# Fitting a nanobody to an MmcQ-like protein

How does a binder cover a surface where oily side chains lie among lysines and exposed loop backbone? Burying nonpolar groups is generally favorable, but polar groups that lose their water need new partners. A bacterial MmcQ-like protein poses this problem to a 118-residue nanobody. All structures and binding changes here are computed from modelled interfaces, not measured.

Target sequence: MNIEEYREYCINKKGVTESFPFGKLPDVLVFKVLGKMFTATDISSFKAISVKCNPDDVDILRETYAAVQPPSYMSKKHWNKIIIDHSIPDILIKQWIDDSYDLVVKKLPVRERNKLKES

Starting nanobody: QVQLVESGGGLVQAGGSLRLSCAASGFTFDDYLMAWFRRAPGKEREFVAAIISDGGSTFYTDSVKGRFTISRDHAKNTVSLQMNSLRPEDTAVYYCATVDIETDKEYWGQGTRVTVSA

This is the structural model for those sequences.
């Protein structure tokens, strides 16, 4: 998976916008569903992505996959960093992005979640 | 409550060096992106450098690459900016900043003045 494939996969999900910390700085690209972050990466290097994960599964995934590590700038209890080193198949990376999106959507108020059904 | 306090500014001749420091409190320091911005007289604030937690990736604006180094000290909850080969155009008030990426809430220090004389 390259940065262009990652960006296209994330932005094509319903209700998703992209942003940068402090507006356009630094090179940390953040994807949000209705204003809530579900994944992020350093676009200059694209060495890893961060995804939200169920706290019960966080340590299991880190123990199972060498490329799954604690995140650099997010809660270590709720987020994993996935190293993009070809050891993890793209289909599994996409599944973890989807899981993160769904976790974030599930925690939205019902009114907000209903906006995604109508688009 | 989040507080950021800069120090280490002053007057220096061109070609000289300064080290700025930012003391951070009121949050889990290691979980945040830390940055330096600057505002030159009559100009808007501009990005200078950033570092993500745990000594990860660093980012620099082009005009300071190779001259400035951002670093953090997890034991002291500080972020530093080592400024070498200073130029008069580096004259500015330097601000330490952070952002809670999940909420987009930004936190800014009061600034420290750096003056570089010809």
């Amino acid at each position: 998976m390259n940065i262009e494939e990652y960006r296209e996969y994330c932005i094509n999900k319903k209700g998703v916008t992209e942003s940068f910390p402090f507006g356009k700085l630094p090179d940390v690209l953040v994807f949000k569903v209705l204003g809530k972050m579900f994944t992020a990466t350093d676009i200059s290097s694209f060495k890893a992505i961060s995804v939200k994960c169920n706290p019960d599964d966080v340590d299991i995934l880190r123990e199972t996959y060498a490329a799954v590590q604690p995140p650099s700038y997010m809660s270590k209890k709720h987020w994993n960093k996935i190293i993009i080193d070809h050891s993890i198949p793209d289909i599994l990376i996409k599944q973890w992005i989807d899981d993160s999106y769904d976790l974030v959507v599930k925690k939205l108020p019902v009114r907000e979640r209903n906006k995604l059904k109508e688009s | 409550q989040v507080q950021l306090v800069e120090s280490g500014g002053g007057l220096v001749q061109a070609g000289g060096s300064l080290r700025l420091s930012c003391a951070a409190s009121g949050f889990t320091f290691d979980d945040y992106l830390m940055a330096w911005f600057r505002r030159a007289p009559g100009k808007e604030r501009e990005f200078v450098a950033a570092i993500i937690s745990d000594g990860g990736s660093t980012f620099y604006t082009d005009s300071v690459k190779g001259r400035f180094t951002i670093s953090r000290d997890h034991a002291k909850n500080t972020v530093s900016l080592q400024m070498n080969s200073l130029r008069p155009e580096d004259t500015a008030v330097y601000y330490c900043a952070t952002v809670d990426i999940e909420t987009d809430k930004e936190y800014w220090g009061q600034g420290t003045r750096v003056t570089v004389s010809a």

Numbering runs sequentially along each chain, and residues belong to the binder unless assigned to the target. Each design modifies the incumbent, the best so far, and is compared with it. The starting nanobody has no reliably predicted position on the target.

## E102->F

What happens when phenylalanine replaces this CDR3 glutamate?

Prediction: E102->F ranks lower. An acid becomes a nonpolar ring, but neither version is placed securely enough for contacts to explain the loss.

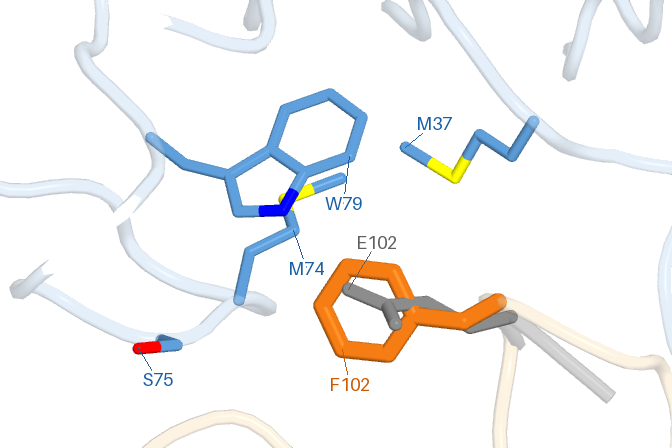
E102->F, with the old side chain gray, the new one orange, and target M37, M74, S75 and W79 blue. The close-ups each come from a single predicted structure, whose polar contacts are dashed; the text follows the consensus of the predictions, so the two can differ.

## S53->A

Does removing a hydroxyl from CDR2 matter?

Prediction: S53->A leaves predicted affinity about the same and is not kept. With both placements uncertain, the hydroxyl's role remains open.

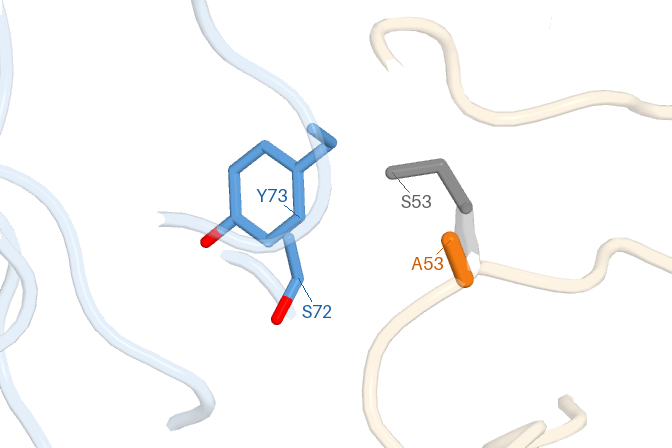
S53->A beside target S72 and Y73.

## E102->Y

How does tyrosine, a ring with a hydroxyl, fare in CDR3?

Prediction: With E102->Y, predicted affinity falls. There are no dependable contacts to compare, though both aromatic results suggest that bulk or lost charge is costly here.

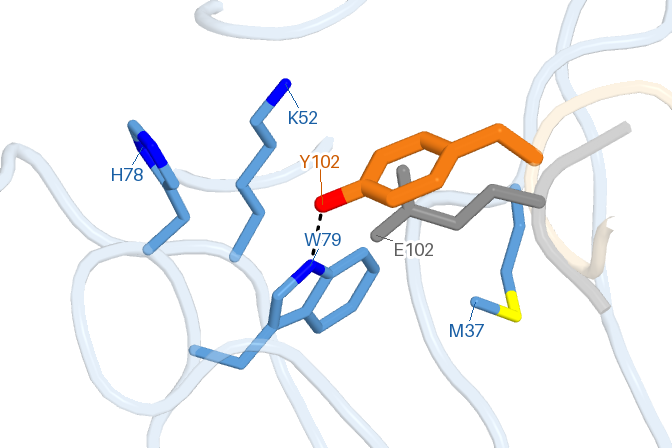
E102->Y among target M37, K52, H78 and W79.

## L33->P and D104->F

What follows from proline in CDR1 and phenylalanine in CDR3?

Prediction: L33->P with D104->F ranks lower. Proline restricts the backbone and phenylalanine removes a charge, but unresolved contacts leave the cause unknown.

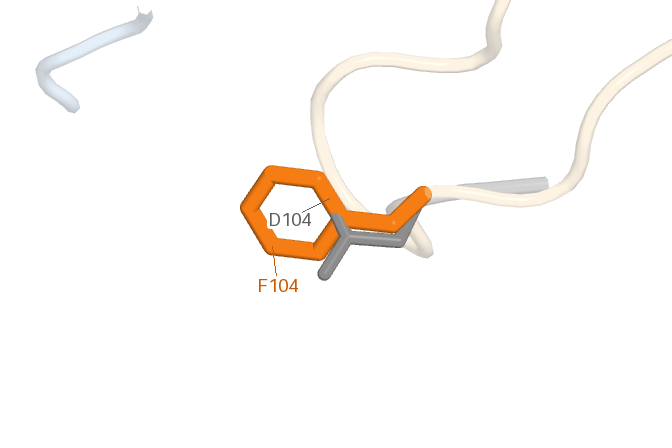
D104->F, with the old binder laid onto the new pose and no target residue close enough to draw.

## I52->L and T103->E

What if a branch moves in CDR2 while CDR3 gains an acid?

Prediction: I52->L with T103->E ranks higher and becomes the incumbent. The complex now has a credible geometry, with L52 resting against target S72 and E103 grazing target K36. Leucine may fit the loop better, or glutamate may attract the lysine; neither substitution is tested alone.

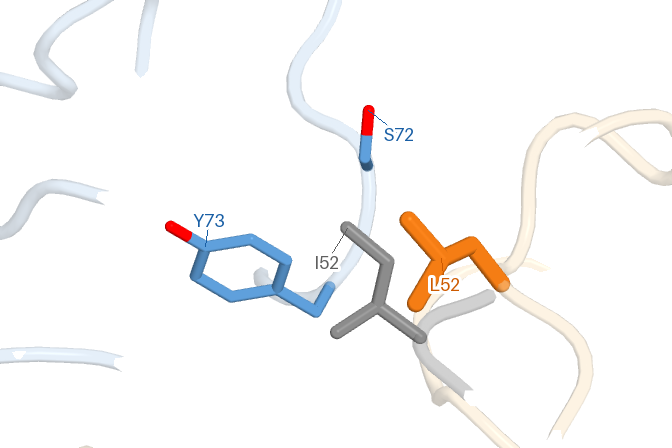
I52->L beside target S72 and Y73.

## D31->F and V99->L

How do larger nonpolar side chains fare in CDR1 and CDR3?

Prediction: D31->F with V99->L is predicted to destabilize the complex. In the incumbent, D31 lies against target M74 and S75, shares a backbone hydrogen bond with that methionine, and forms a salt bridge with target K76. V99 meets target F22. The new design cannot be placed reliably, perhaps through lost charge pairing or crowding.

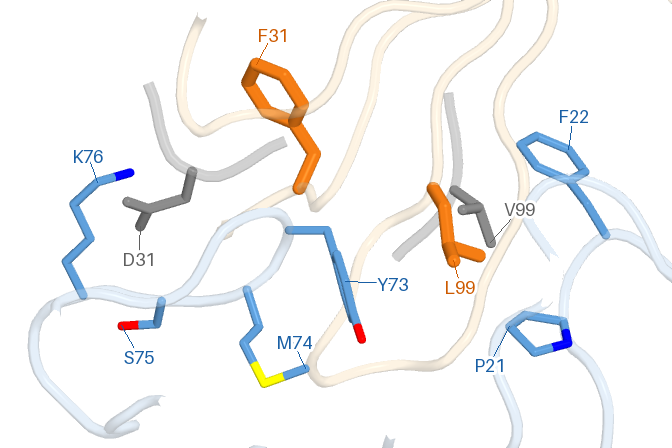
D31->F and V99->L laid onto the earlier pose, near target F22, M74, S75 and K76.

## L33->Y and S53->L

What does added bulk do in CDR1 and CDR2?

Prediction: L33->Y with S53->L ranks lower. L33 sits against target F22 and Y73, while S53 hydrogen-bonds to the backbone of target S72. The arrangement becomes uncertain afterward, and either substitution could be responsible.

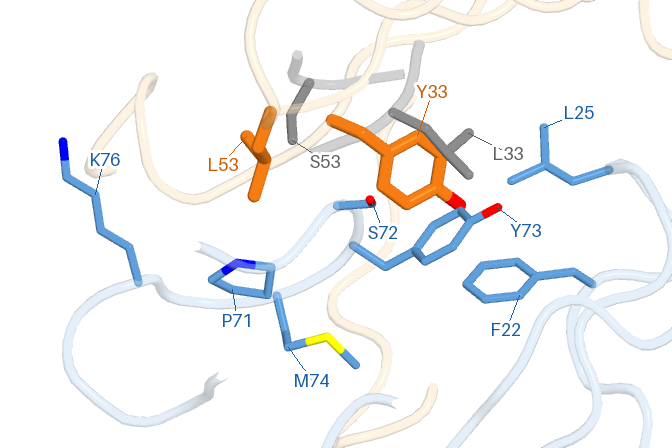
L33->Y and S53->L near target F22, L25, S72 and Y73.

## D30->G

What happens when this CDR1 residue gives up its side chain?

Prediction: D30->G ranks about level, so the incumbent stays. Aspartate and glycine both hydrogen-bond to target K76 through their backbone, which probably explains the tolerance.

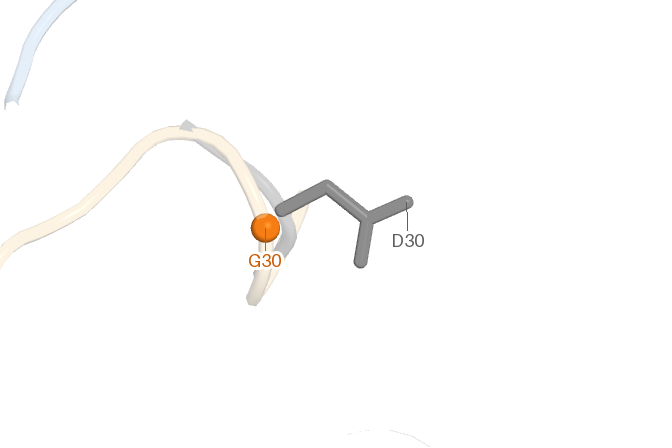
D30->G, with no target residue near enough to draw.

## D31->G and S53->F

How does trimming CDR1 combine with adding a ring to CDR2?

Prediction: For D31->G with S53->F, predicted affinity falls. The pair removes the acid facing target K76 and the hydroxyl facing target S72, and no clear binding mode remains. Both losses may contribute.

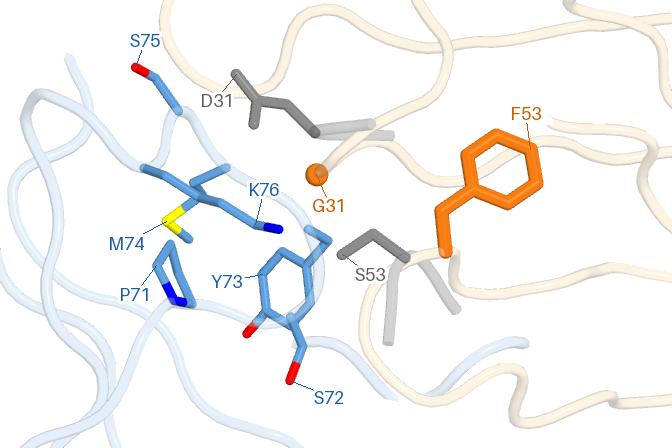
D31->G and S53->F along target P71 through K76.

## S53->L

What does this CDR2 leucine do alone?

Prediction: S53->L ranks lower. Serine bonds to the backbone of target S72 through both its backbone and its side chain, whereas leucine leaves the placement unsettled. Since alanine is tolerated in the starting design, bulk may matter more than the missing hydroxyl.

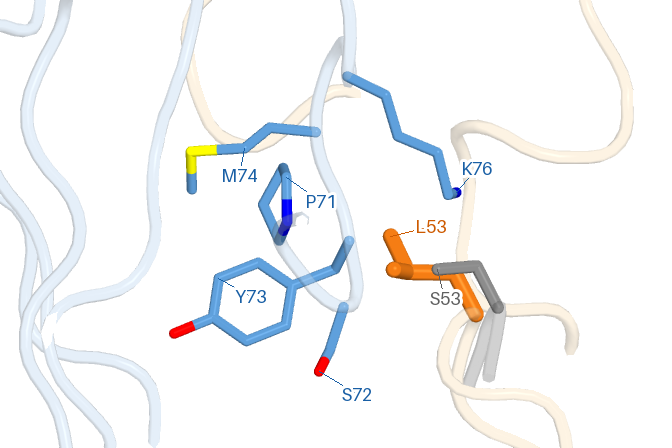
S53->L laid onto the earlier pose, near target P71, S72, Y73, M74 and K76.

## L33->D

What if an acid replaces the CDR1 leucine?

Prediction: With L33->D, predicted affinity falls sharply. Leucine's contact with target F22 and Y73 gives way to an ill-defined complex. Burying a carboxylate against these rings would probably cost hydration with little in return.

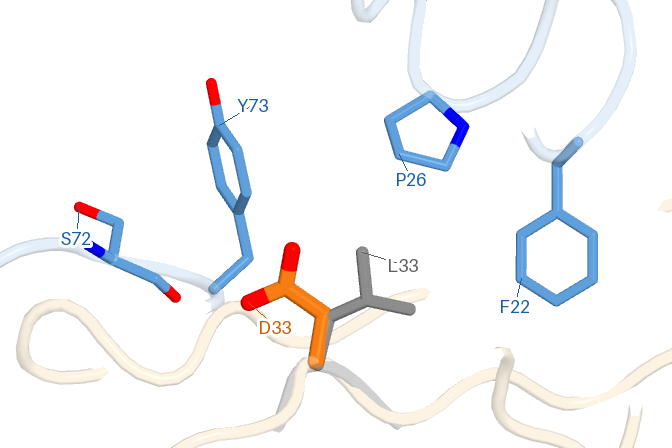
L33->D laid onto the earlier pose, near target F22, P26, S72 and Y73.

## D31->Y

How does tyrosine compare with aspartate in CDR1?

Prediction: D31->Y is predicted to destabilize the complex. Tyrosine can hydrogen-bond but cannot reproduce the salt bridge to target K76, a likely reason for the loss, although its own contacts are unresolved.

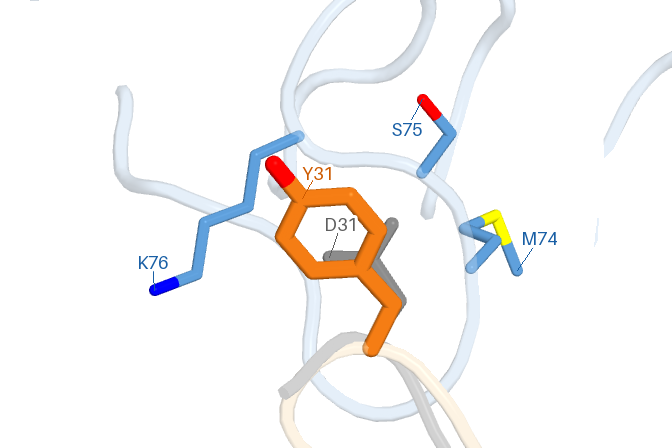
D31->Y beside target M74, S75 and K76.

## E102->D

What happens if the CDR3 acid is one carbon shorter?

Prediction: E102->D ranks lower. Glutamate lies against target M37 and W79 and hydrogen-bonds to the tryptophan; aspartate yields no trustworthy geometry. Because charge is preserved, reach appears to matter.

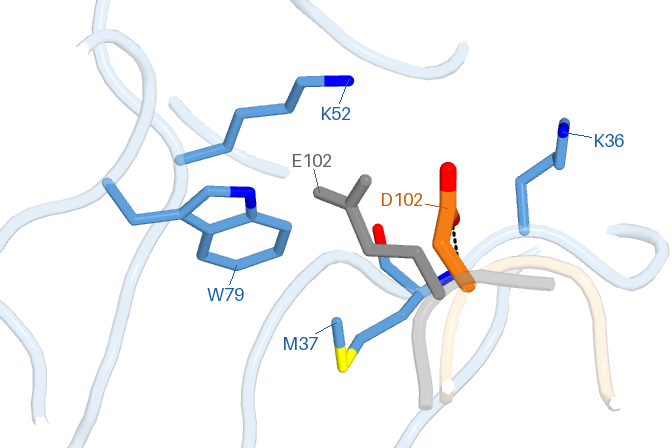
E102->D among target K36, M37, K52 and W79.

## E106->Y

How does tyrosine fare near the end of CDR3?

Prediction: With E106->Y, predicted affinity rises sharply, and this design becomes the incumbent. E106 rests on target F22, whereas Y106 only brushes target P21 and F22, which hardly explains the gain. Elsewhere, D31, Y32 and I101 gain packing against target K76, M74 and F22, respectively, so the benefit may come from the wider interface settling.

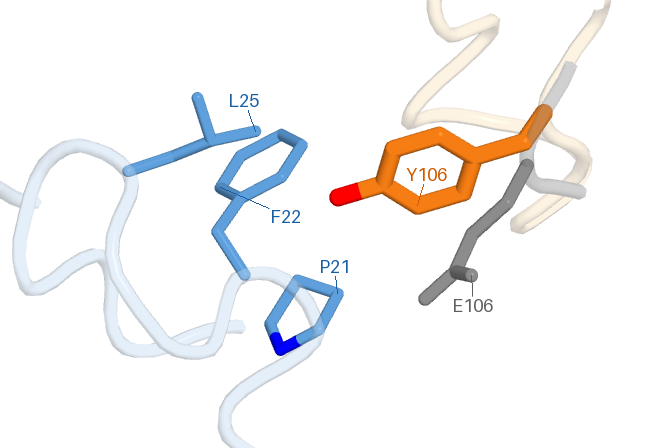
E106->Y beside target P21, F22 and L25.

## D30->Q and D54->Y

What follows from replacing acids in CDR1 and CDR2 with neutral residues?

Prediction: D30->Q with D54->Y ranks far lower. Beforehand, the D30 backbone bonds to target K76, and D54 touches and hydrogen-bonds to target S72; afterward, the placement is doubtful. Tolerance of glycine at position 30 casts suspicion on Y54, but does not clear Q30.

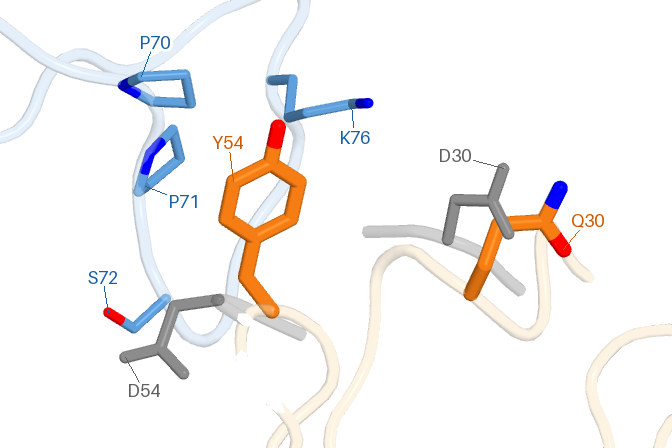
D30->Q and D54->Y with target P70, P71, S72 and K76.

## V99->A

What does a smaller side chain do early in CDR3?

Prediction: V99->A is predicted to stabilize the complex and is carried forward. Valine's packing against target F22 dwindles to a light touch, and I101 loses contact with target V30 and M74. These losses do not explain the gain, though relief of crowding is possible.

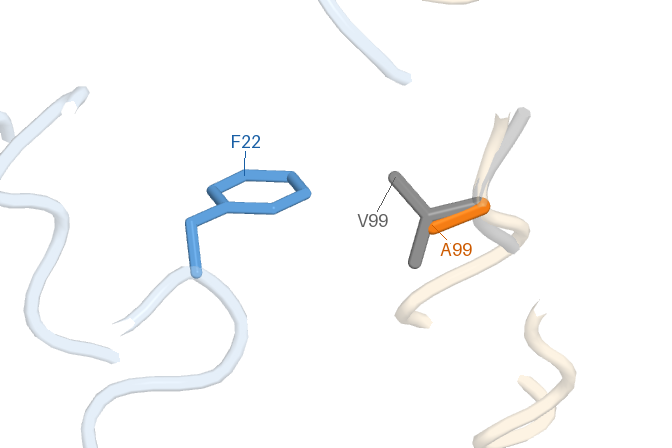
V99->A beside target F22.

## L33->T

How does a small, uncharged polar residue fare at this CDR1 position?

Prediction: L33->T ranks far lower. In the incumbent, leucine nestles against target F22 and P26, while the threonine design has no dependable orientation. Together with the aspartate result, this suggests a need for nonpolar reach.

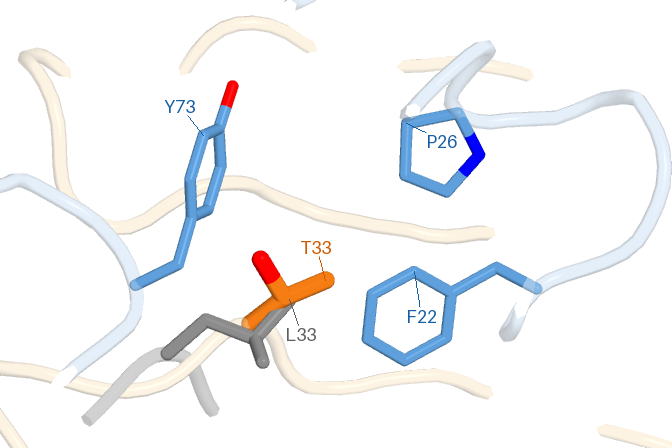
L33->T near target F22, P26 and Y73.

## D31->I

What if a branched hydrocarbon takes this CDR1 position?

Prediction: With D31->I, predicted affinity falls steeply. Aspartate now engages both the charge and the backbone of target K76. Isoleucine's side chain can do neither, which may be why the modelled complex loses definition.

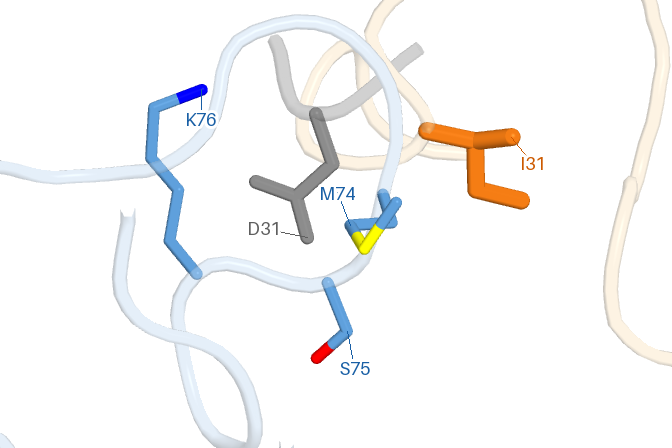
D31->I laid onto the earlier pose, beside target M74, S75 and K76.

## E102->M

How does a neutral chain of similar length compare with the CDR3 glutamate?

Prediction: E102->M is predicted to destabilize the complex greatly. In this incumbent, E102 adds a salt bridge with target K52 to its contacts with target M37 and W79. Methionine's placement is uncertain, but length without the carboxylate seems insufficient.

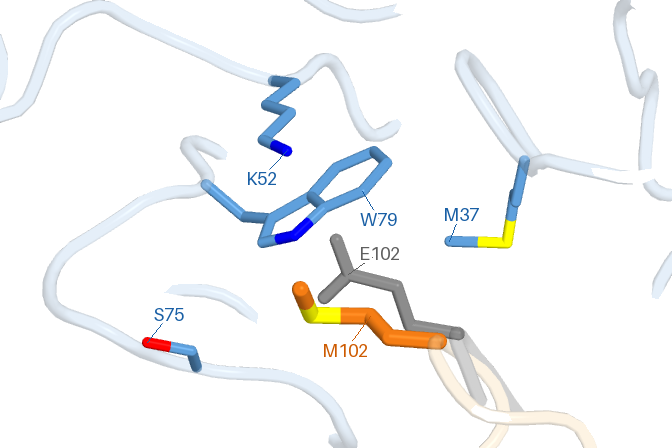
E102->M among target M37, K52, S75 and W79.

## The design with I52->L, V99->A, T103->E and E106->Y

The best design carries these four substitutions, ranks far higher than the start, and has a confidently predicted interface.

Final nanobody: QVQLVESGGGLVQAGGSLRLSCAASGFTFDDYLMAWFRRAPGKEREFVAAILSDGGSTFYTDSVKGRFTISRDHAKNTVSLQMNSLRPEDTAVYYCATADIEEDKYYWGQGTRVTVSA

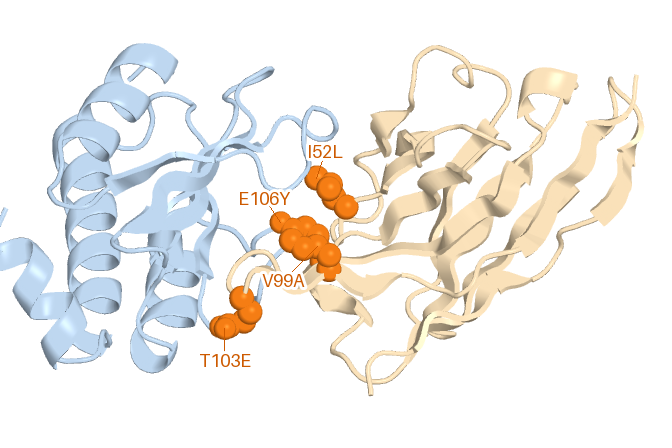
The whole final complex, with the target pale blue, the binder pale orange, and side chains that differ from the start as orange spheres.

## What this target wants from a binder

The predictions favor acids that reach the target's lysines. D31 pairs with target K76, and E102 with target K52 while bonding to target W79. Every design replacing either ranks lower, even with aspartate at 102. D104 pairs with target K32, though it is never tested alone.

The target's nonpolar loop residues appear to want hydrocarbon and aromatic partners. L33 covers target F22 and P26, framework F47 and CDR2 F59 meet target L25, and I101 lies against target P21, F22, M37 and Y73. Of these binder positions only 33 is varied, and leucine is favored there.

Around target S72, the modelled interface uses L52 for packing and compact S53 and D54 for hydrogen bonds. The predictions favor L52 and E103 as a pair, a small alanine at 99, and tyrosine at 106, which in the final model bonds to the backbone of target P21. They argue against removing the charge at 31 or 102, shortening the acid at 102, placing short polar groups at 33, and adding bulk at 53.